# Mutations in a minibinder against a bacterial oxidoreductase domain

A tyrosine on one of the target's β-strands marked the site, between a cluster of phenylalanines and the strand leading to the C-terminus. The target was a bacterial oxidoreductase FAD/NAD(P)-binding domain-containing protein, possibly a single domain of it, and the binder was an 87-residue minibinder.

Target sequence: MTAGLPFLFVASGTGISPFHSFVKQYEGLDYQVLHGVRLAEESYEREEYESGRYIACTSQDEKGDFHGRVTDYLIANPVNSDTLCYLCGNCDMIHDVFDILEKQGVKSENILTEVYF

Starting binder: NSNFRLPPFAGELAIYLILNGPSMSEAELDAEIARLFDAKVAEADARIDAEPSLSDEEKRGWKRAFRQRLREVAAQTRRKVLELAAQ

Predicted structure:
Amino acid sequence: MTAGLPFLFVASGTGISPFHSFVKQYEGLDYQVLHGVRLAEESYEREEYESGRYIACTSQDEKGDFHGRVTDYLIANPVNSDTLCYLCGNCDMIHDVFDILEKQGVKSENILTEVYF
Amino acid sequence: NSNFRLPPFAGELAIYLILNGPSMSEAELDAEIARLFDAKVAEADARIDAEPSLSDEEKRGWKRAFRQRLREVAAQTRRKVLELAAQ
């Protein structure tokens, strides 16, 4: 029996939209979403995720789930090296998160990135 | 200079295959990858062609870039699926 595959979805801004689609399509998916926004009010889709599986990282207020950027969260909360990671958003976030995940032991073949064209 | 963006077609292909592909034979996997590749290219082409802010040259550029990216993701995903199937 194949063990459950843990997913980490990391988004900045509107890069979150694919992850909403994925979690709705695949009921029972083992995931954690980290959503980097400036202010807590920018996390208006939080109710679409299972309790405890969505973390709003708010860089410019303290009303989110975590005060700071997604990179700060990941440094404080490392992932297992066998986590499947999907990064979607701006290039700087993707570059920084990719480096952190590799330092935590996540192999590059387990990291999918989606940059705006 | 436009705000045009494609849906996350490469990610959709990758996640579907990671979740469903390990239970497929290698022949079934390759057939499914080909089917998904063609479907996503058709969807991307339609959205690119419909975008009024892109010139004909920009449309060709978007189509080339997307196909190249989708090939890379499909190859990466295939390797991961075969690895998962072997566990």

All structures and effects were computed, and none was confirmed by experiment.

Initially, binder helix 1 formed a backbone hydrogen bond to that tyrosine, Tyr86, and covered the target's Phe7, Phe9, Phe22 and Tyr26. Helix 3 followed the target segment from Glu109 to Thr113, and an N-terminal loop reached target Pro18 and Tyr116. Each step mutated the template, meaning the best design up to that point.

## The rim of the interface

Step 1 introduced R5F/Q76E, which was predicted to make binding far weaker. The model could not place this variant reliably. In the template, loop residue Arg5 had rested against target Tyr116, and Gln76 in helix 3 had hydrogen-bonded to the backbone of target Glu109 and Ile111. Glutamate cannot donate such bonds and would bring like charge near Glu109, although R5F may also have contributed.

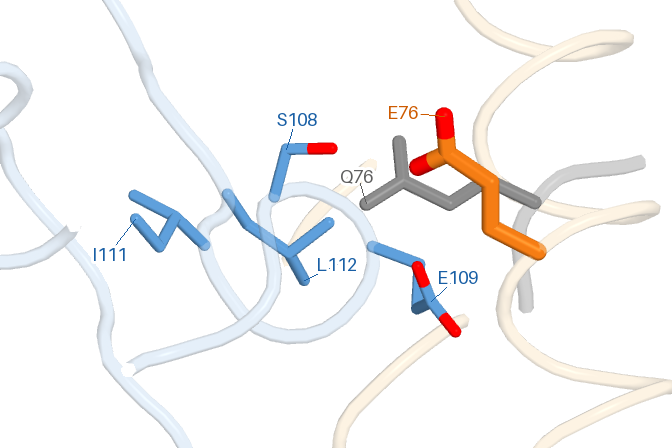
Q76E beside target Ser108, Glu109, Ile111 and Leu112, with the old side chain gray, the new one orange and target residues blue. Dashes in these pictures mark polar contacts in a single prediction; some don't hold up in repeat predictions, and the text doesn't count them.

Step 2, P8D/Q76K, left predicted binding about level. Lys76, still a donor, bonded to the backbone of target Ser108 and Ile111. Asp8 kept the proline's contact with target Pro18 and added a hydrogen bond to Tyr86, but lay near the like-charged Glu114. Gains and costs may have cancelled, and the template stayed.

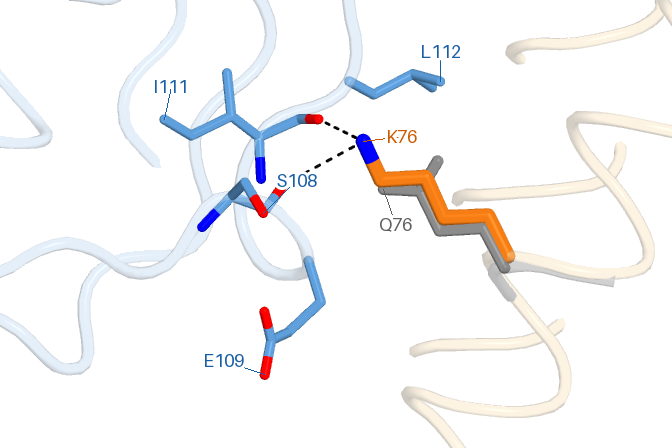
Q76K beside target Ser108, Glu109, Ile111 and Leu112.

In step 3, modeling suggested that E12F/A65I cost the binder affinity. Phe12 in helix 1 added target Ser21 to the glutamate's contact with Phe22, while position 65 in helix 3 had no persistent target contact before or after. The contacts did not explain the loss, and neither mutation was kept.

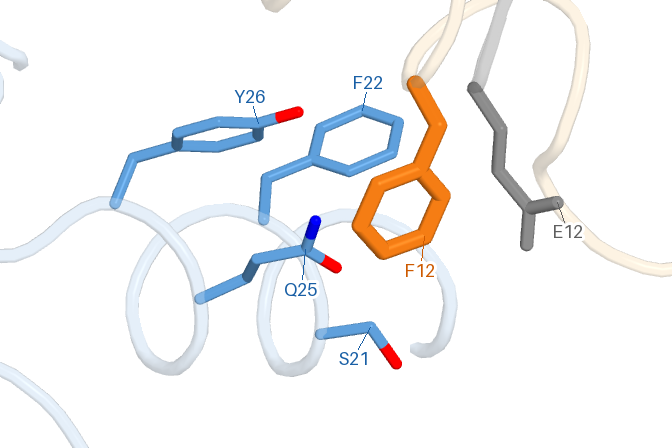
E12F near target Ser21, Phe22, Gln25 and Tyr26.

After E12P/K80V in step 4, the binder was expected to gain affinity over the template. Pro12 reached target Pro18 as well as Phe22, while Val80 in helix 3 gave up the lysine's hydrogen bond to target Asn110 and only grazed the surface. The backbone of binder Phe9 and Ala10 formed new hydrogen bonds to target Glu114. Proline may have settled the first turn of helix 1, but the mutations were not tested apart. Both were carried forward.

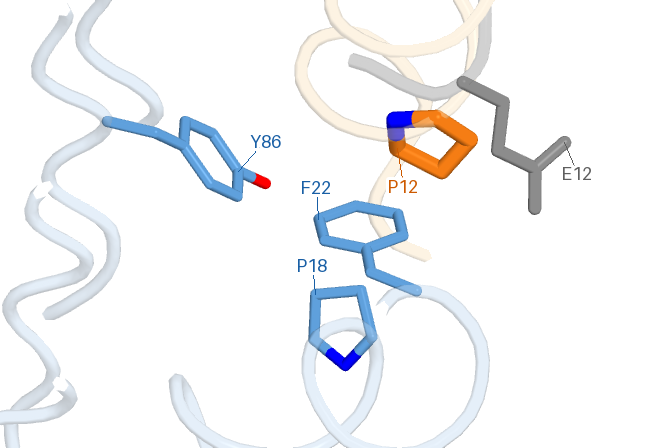
E12P with target Pro18, Phe22 and Tyr86.

## The target's strands

When A10N/R69L was introduced in step 5, predicted binding was greatly weakened, and no dependable complex emerged. Ala10, at the start of helix 1, had fitted against target Leu112 and Glu114, and Arg69 in helix 3 had bonded to the backbone of target Thr113. Asparagine may have crowded its position, and leucine could not replace arginine's bond. Both were discarded.

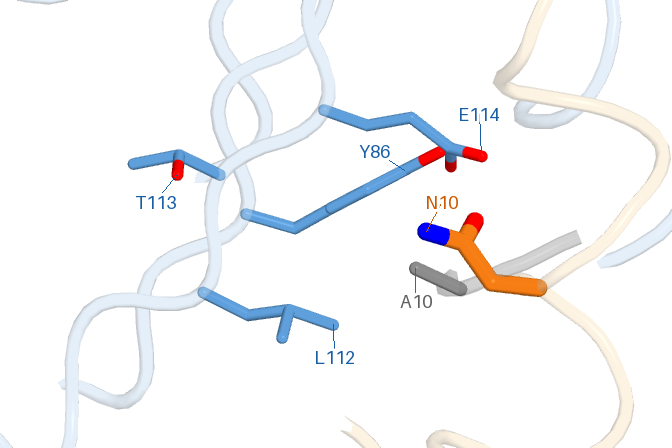
A10N laid onto the earlier design's pose, with target Tyr86, Leu112, Thr113 and Glu114.

In step 6, A10E alone was predicted to make binding far weaker, again without a reliable placement. A longer, acidic side chain probably fitted poorly where alanine had held its backbone close to target Glu114, and may have been repelled by that residue. Ala10 stayed.

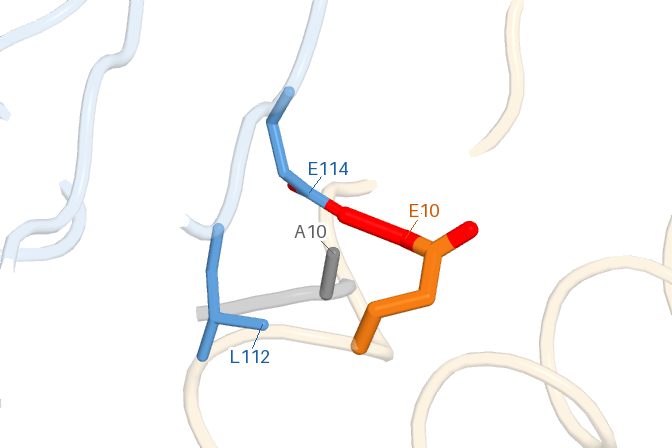
A10E beside target Leu112 and Glu114.

Step 7, A14W/I15L, moved predicted binding sharply upward. Ala14 in helix 1 had merely brushed target Leu112, whereas Trp14 spread across target Phe7, Leu84, Cys85, Tyr86 and Leu112. Leu15 retained the isoleucine's contacts with target Phe7, Phe22 and Tyr26 but lost Phe9. The indole plausibly buried a hydrophobic stretch of strand that alanine had left uncovered, though this step did not separate the mutations. The pair entered the template.

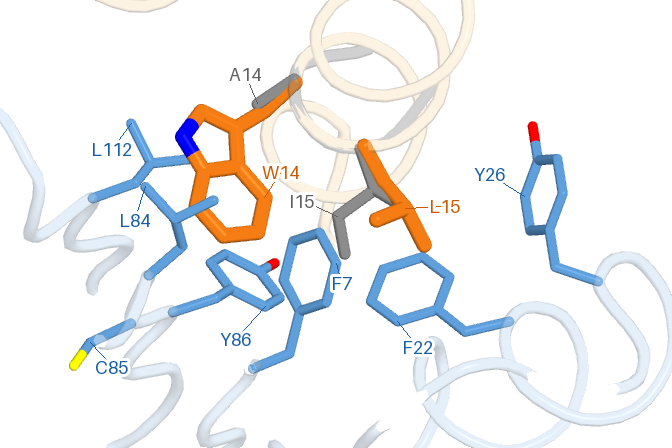
A14W/I15L against target Phe7, Phe22, Tyr26, Leu84, Cys85, Tyr86 and Leu112.

In step 8, modeling suggested that upon Q76R the binder lost much of its affinity. Its position on the target became uncertain. Since lysine had been tolerated alongside P8D, positive charge alone was an unlikely cause. The bulky guanidinium may have been unable to reproduce glutamine's bonds to the backbone of target Glu109 and Ile111. Gln76 was retained.

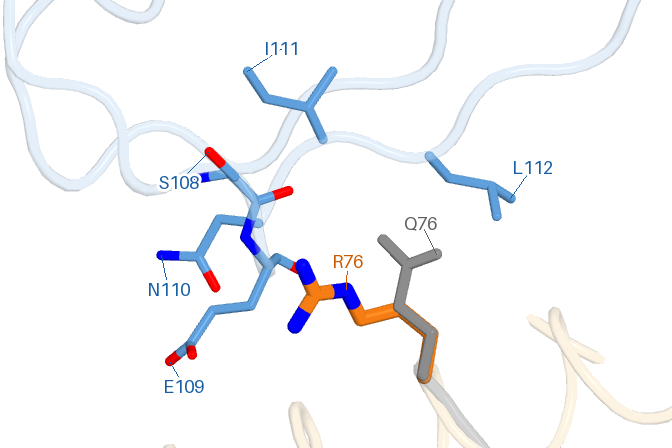
Q76R laid onto the earlier design's pose, with target Ser108, Glu109, Asn110, Ile111 and Leu112.

After W14F in step 9, the binder was expected to lose affinity relative to the template. Phenylalanine kept only target Leu112 among tryptophan's partners, and new contacts from binder Ala10 and Leu15 did not compensate. This single mutation supported a role for the larger ring in step 7, and Trp14 stayed.

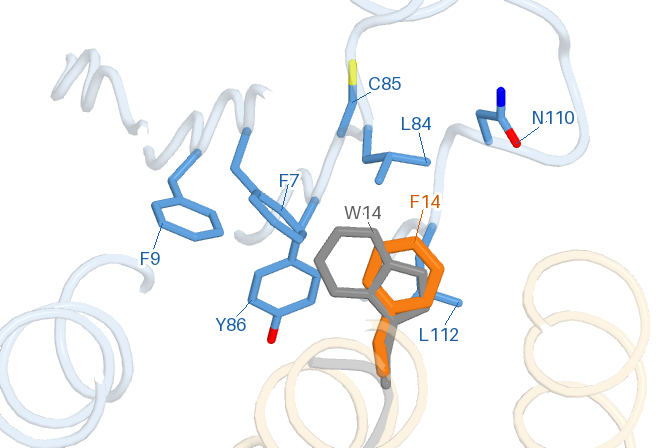
W14F near target Phe7, Leu84, Cys85, Tyr86 and Leu112.

## The aromatic patch under helix 1

When L15F/R69Q was introduced in step 10, predicted binding fell steeply. Phe15 added target Phe9 and Leu29 to leucine's partners, and binder Glu83 gained a salt bridge with target Lys107. However, Gln69 touched target Phe117 instead of bonding to the Thr113 backbone, and binder Leu19 lost target Leu29. The missing bond or crowding by the ring could have outweighed the new contacts. The template was unchanged.

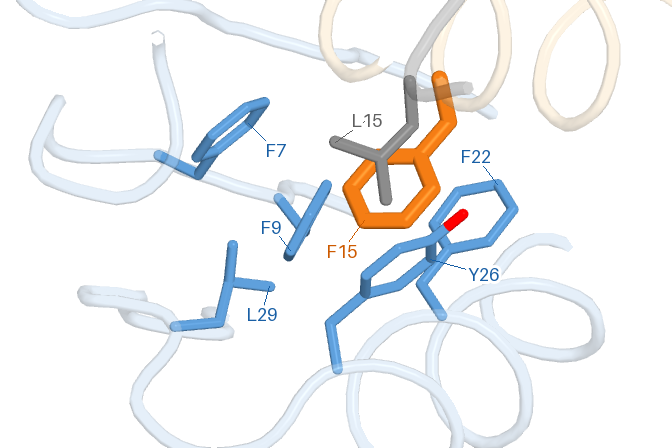
L15F among target Phe7, Phe9, Phe22, Tyr26 and Leu29.

In step 11, L15A/L19A was predicted to make binding far weaker, and the model found no trustworthy arrangement. The leucines, a helical turn apart, had together covered target Phe7, Phe22, Tyr26 and Leu29. Methyl groups were probably too short to bury this patch, and both leucines remained.

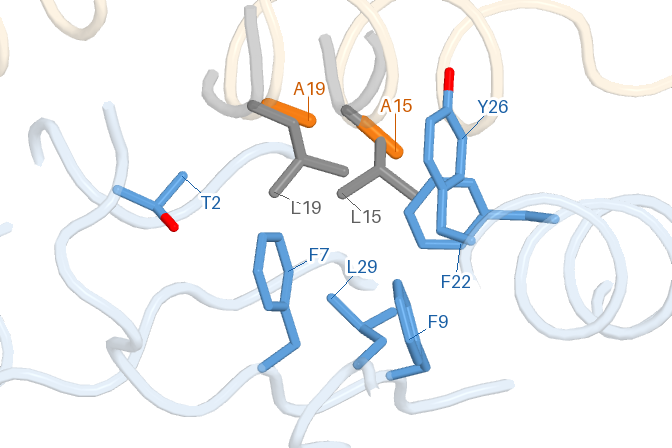
L15A/L19A with target Phe7, Phe22, Tyr26 and Leu29.

Step 12, P12F, shifted predicted binding upward. Proline had by then touched only target Phe22, whereas phenylalanine reached Pro18, Ser21 and Phe22, likely covering more of that target helix. Phe12 joined the template. The same residue had accompanied a loss in step 3, suggesting that A65I or the different background mattered there.

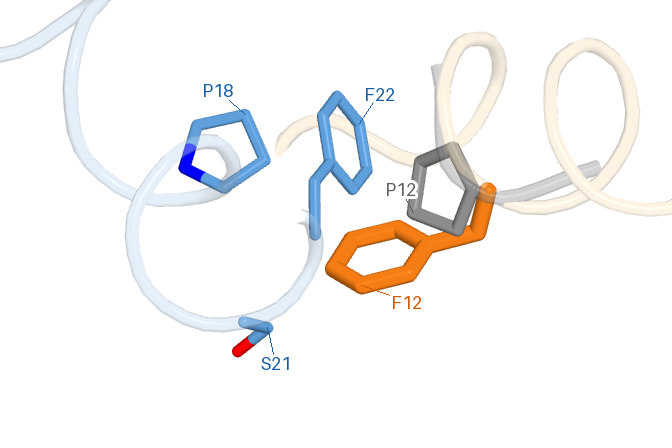
P12F against target Pro18, Ser21 and Phe22.

In step 13, modeling suggested that L19A lowered affinity. Alanine still met target Tyr26 but no longer reached Phe7 or Leu29. The loss was milder than in step 11, consistent with Leu15 still covering part of the patch. Leu19 was kept.

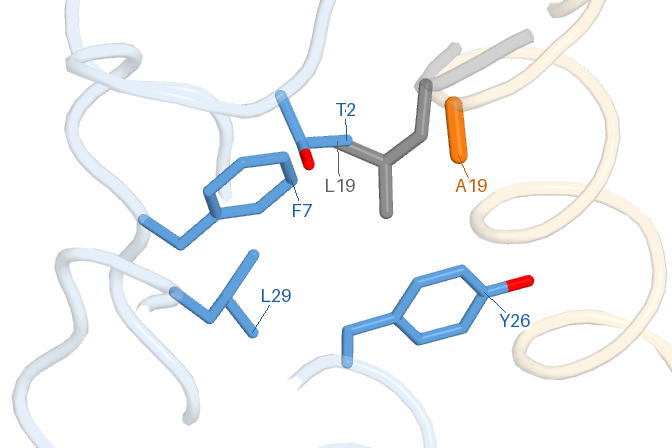
L19A near target Phe7, Tyr26 and Leu29.

## The target's tail and the flanks of helix 1

After R5Q/F12E in step 14, the binder was expected to show rough parity with the template. Gln5 kept target Tyr116 but lost arginine's contact and backbone hydrogen bond with Phe117. Glu12 only skimmed target Phe22, where the ring had also covered Pro18 and Ser21. These losses did not account for the level outcome, which cautioned against treating either position as essential. The template stood.

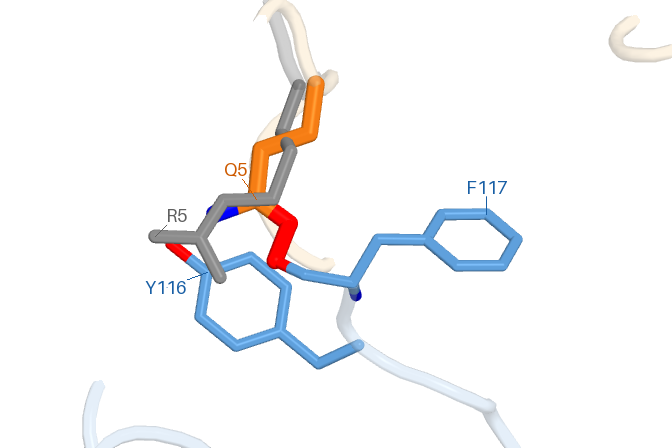
R5Q beside target Tyr116 and Phe117.

When A10V/L19M was introduced in step 15, predicted binding was greatly weakened. The binder adopted a different pose, in which Val10 lacked alanine's backbone bond to target Glu114 and just grazed Thr113. Met19 met target Ser21, Phe22 and Gln25 rather than Phe7, Tyr26 and Leu29. Crowding at position 10 would fit the asparagine and glutamate results, but methionine could not be excluded as a cause. Neither was adopted.

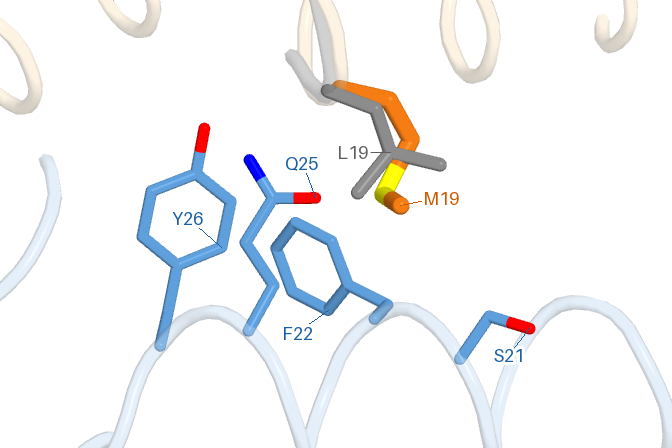
L19M with target Ser21, Phe22, Gln25 and Tyr26, the old binder laid onto the new pose.

In step 16, I18E/E83D was predicted to make binding far weaker. Ile18 in helix 1 had rested on target Phe7, which Glu18 hardly reached, and binder Trp14 also lost that contact. In helix 3, Glu83 had lightly touched target Lys107, whereas Asp83 approached the like-charged Glu109. A carboxylate beside a hydrophobic surface and repulsion at the rim were both plausible costs. The pair was set aside.

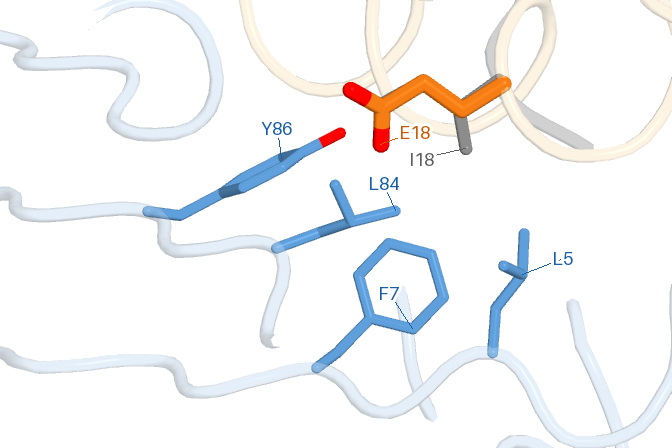
I18E near target Leu5, Phe7, Leu84 and Tyr86.

## The whole interface

The best design came from step 12 and carried E12F/A14W/I15L/K80V relative to the start. Its interface was modeled with confidence, and its predicted binding was far stronger than that of the starting binder.

Final binder: NSNFRLPPFAGFLWLYLILNGPSMSEAELDAEIARLFDAKVAEADARIDAEPSLSDEEKRGWKRAFRQRLREVAAQTRRVVLELAAQ

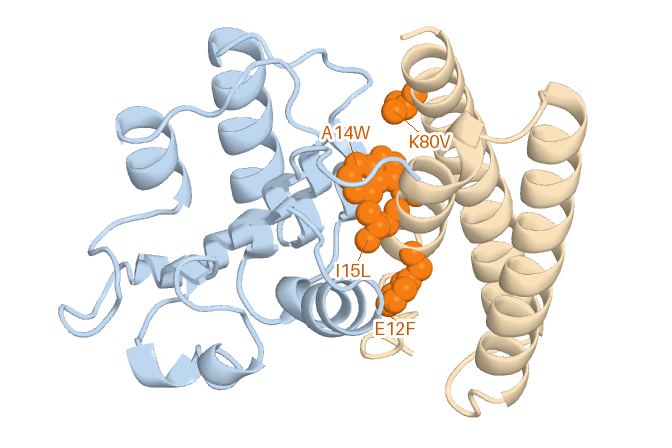
The final complex, with the target pale blue, the binder pale orange and side chains that differ from the start as orange spheres.

The predictions favored a hydrophobic face on binder helix 1. Position 14 called for tryptophan's broad ring over target Phe7, Leu84, Tyr86 and Leu112. Leucines at 15 and 19, with isoleucine at 18, suited the patch formed by target Phe7, Phe22, Tyr26 and Leu29. Phenylalanine at 12 helped relative to proline, though its benefit depended on context.

Around that core, the predictions favored a small alanine at binder position 10, close to target Glu114, and donors to the target backbone from Arg69 and Gln76. The evidence for Arg69 and Ile18 came only from paired mutations. The changes to avoid were shrinking Trp14 or the leucines, enlarging Ala10, placing arginine at 76 and, less certainly, adding acidic groups beside target Phe7 or Glu109.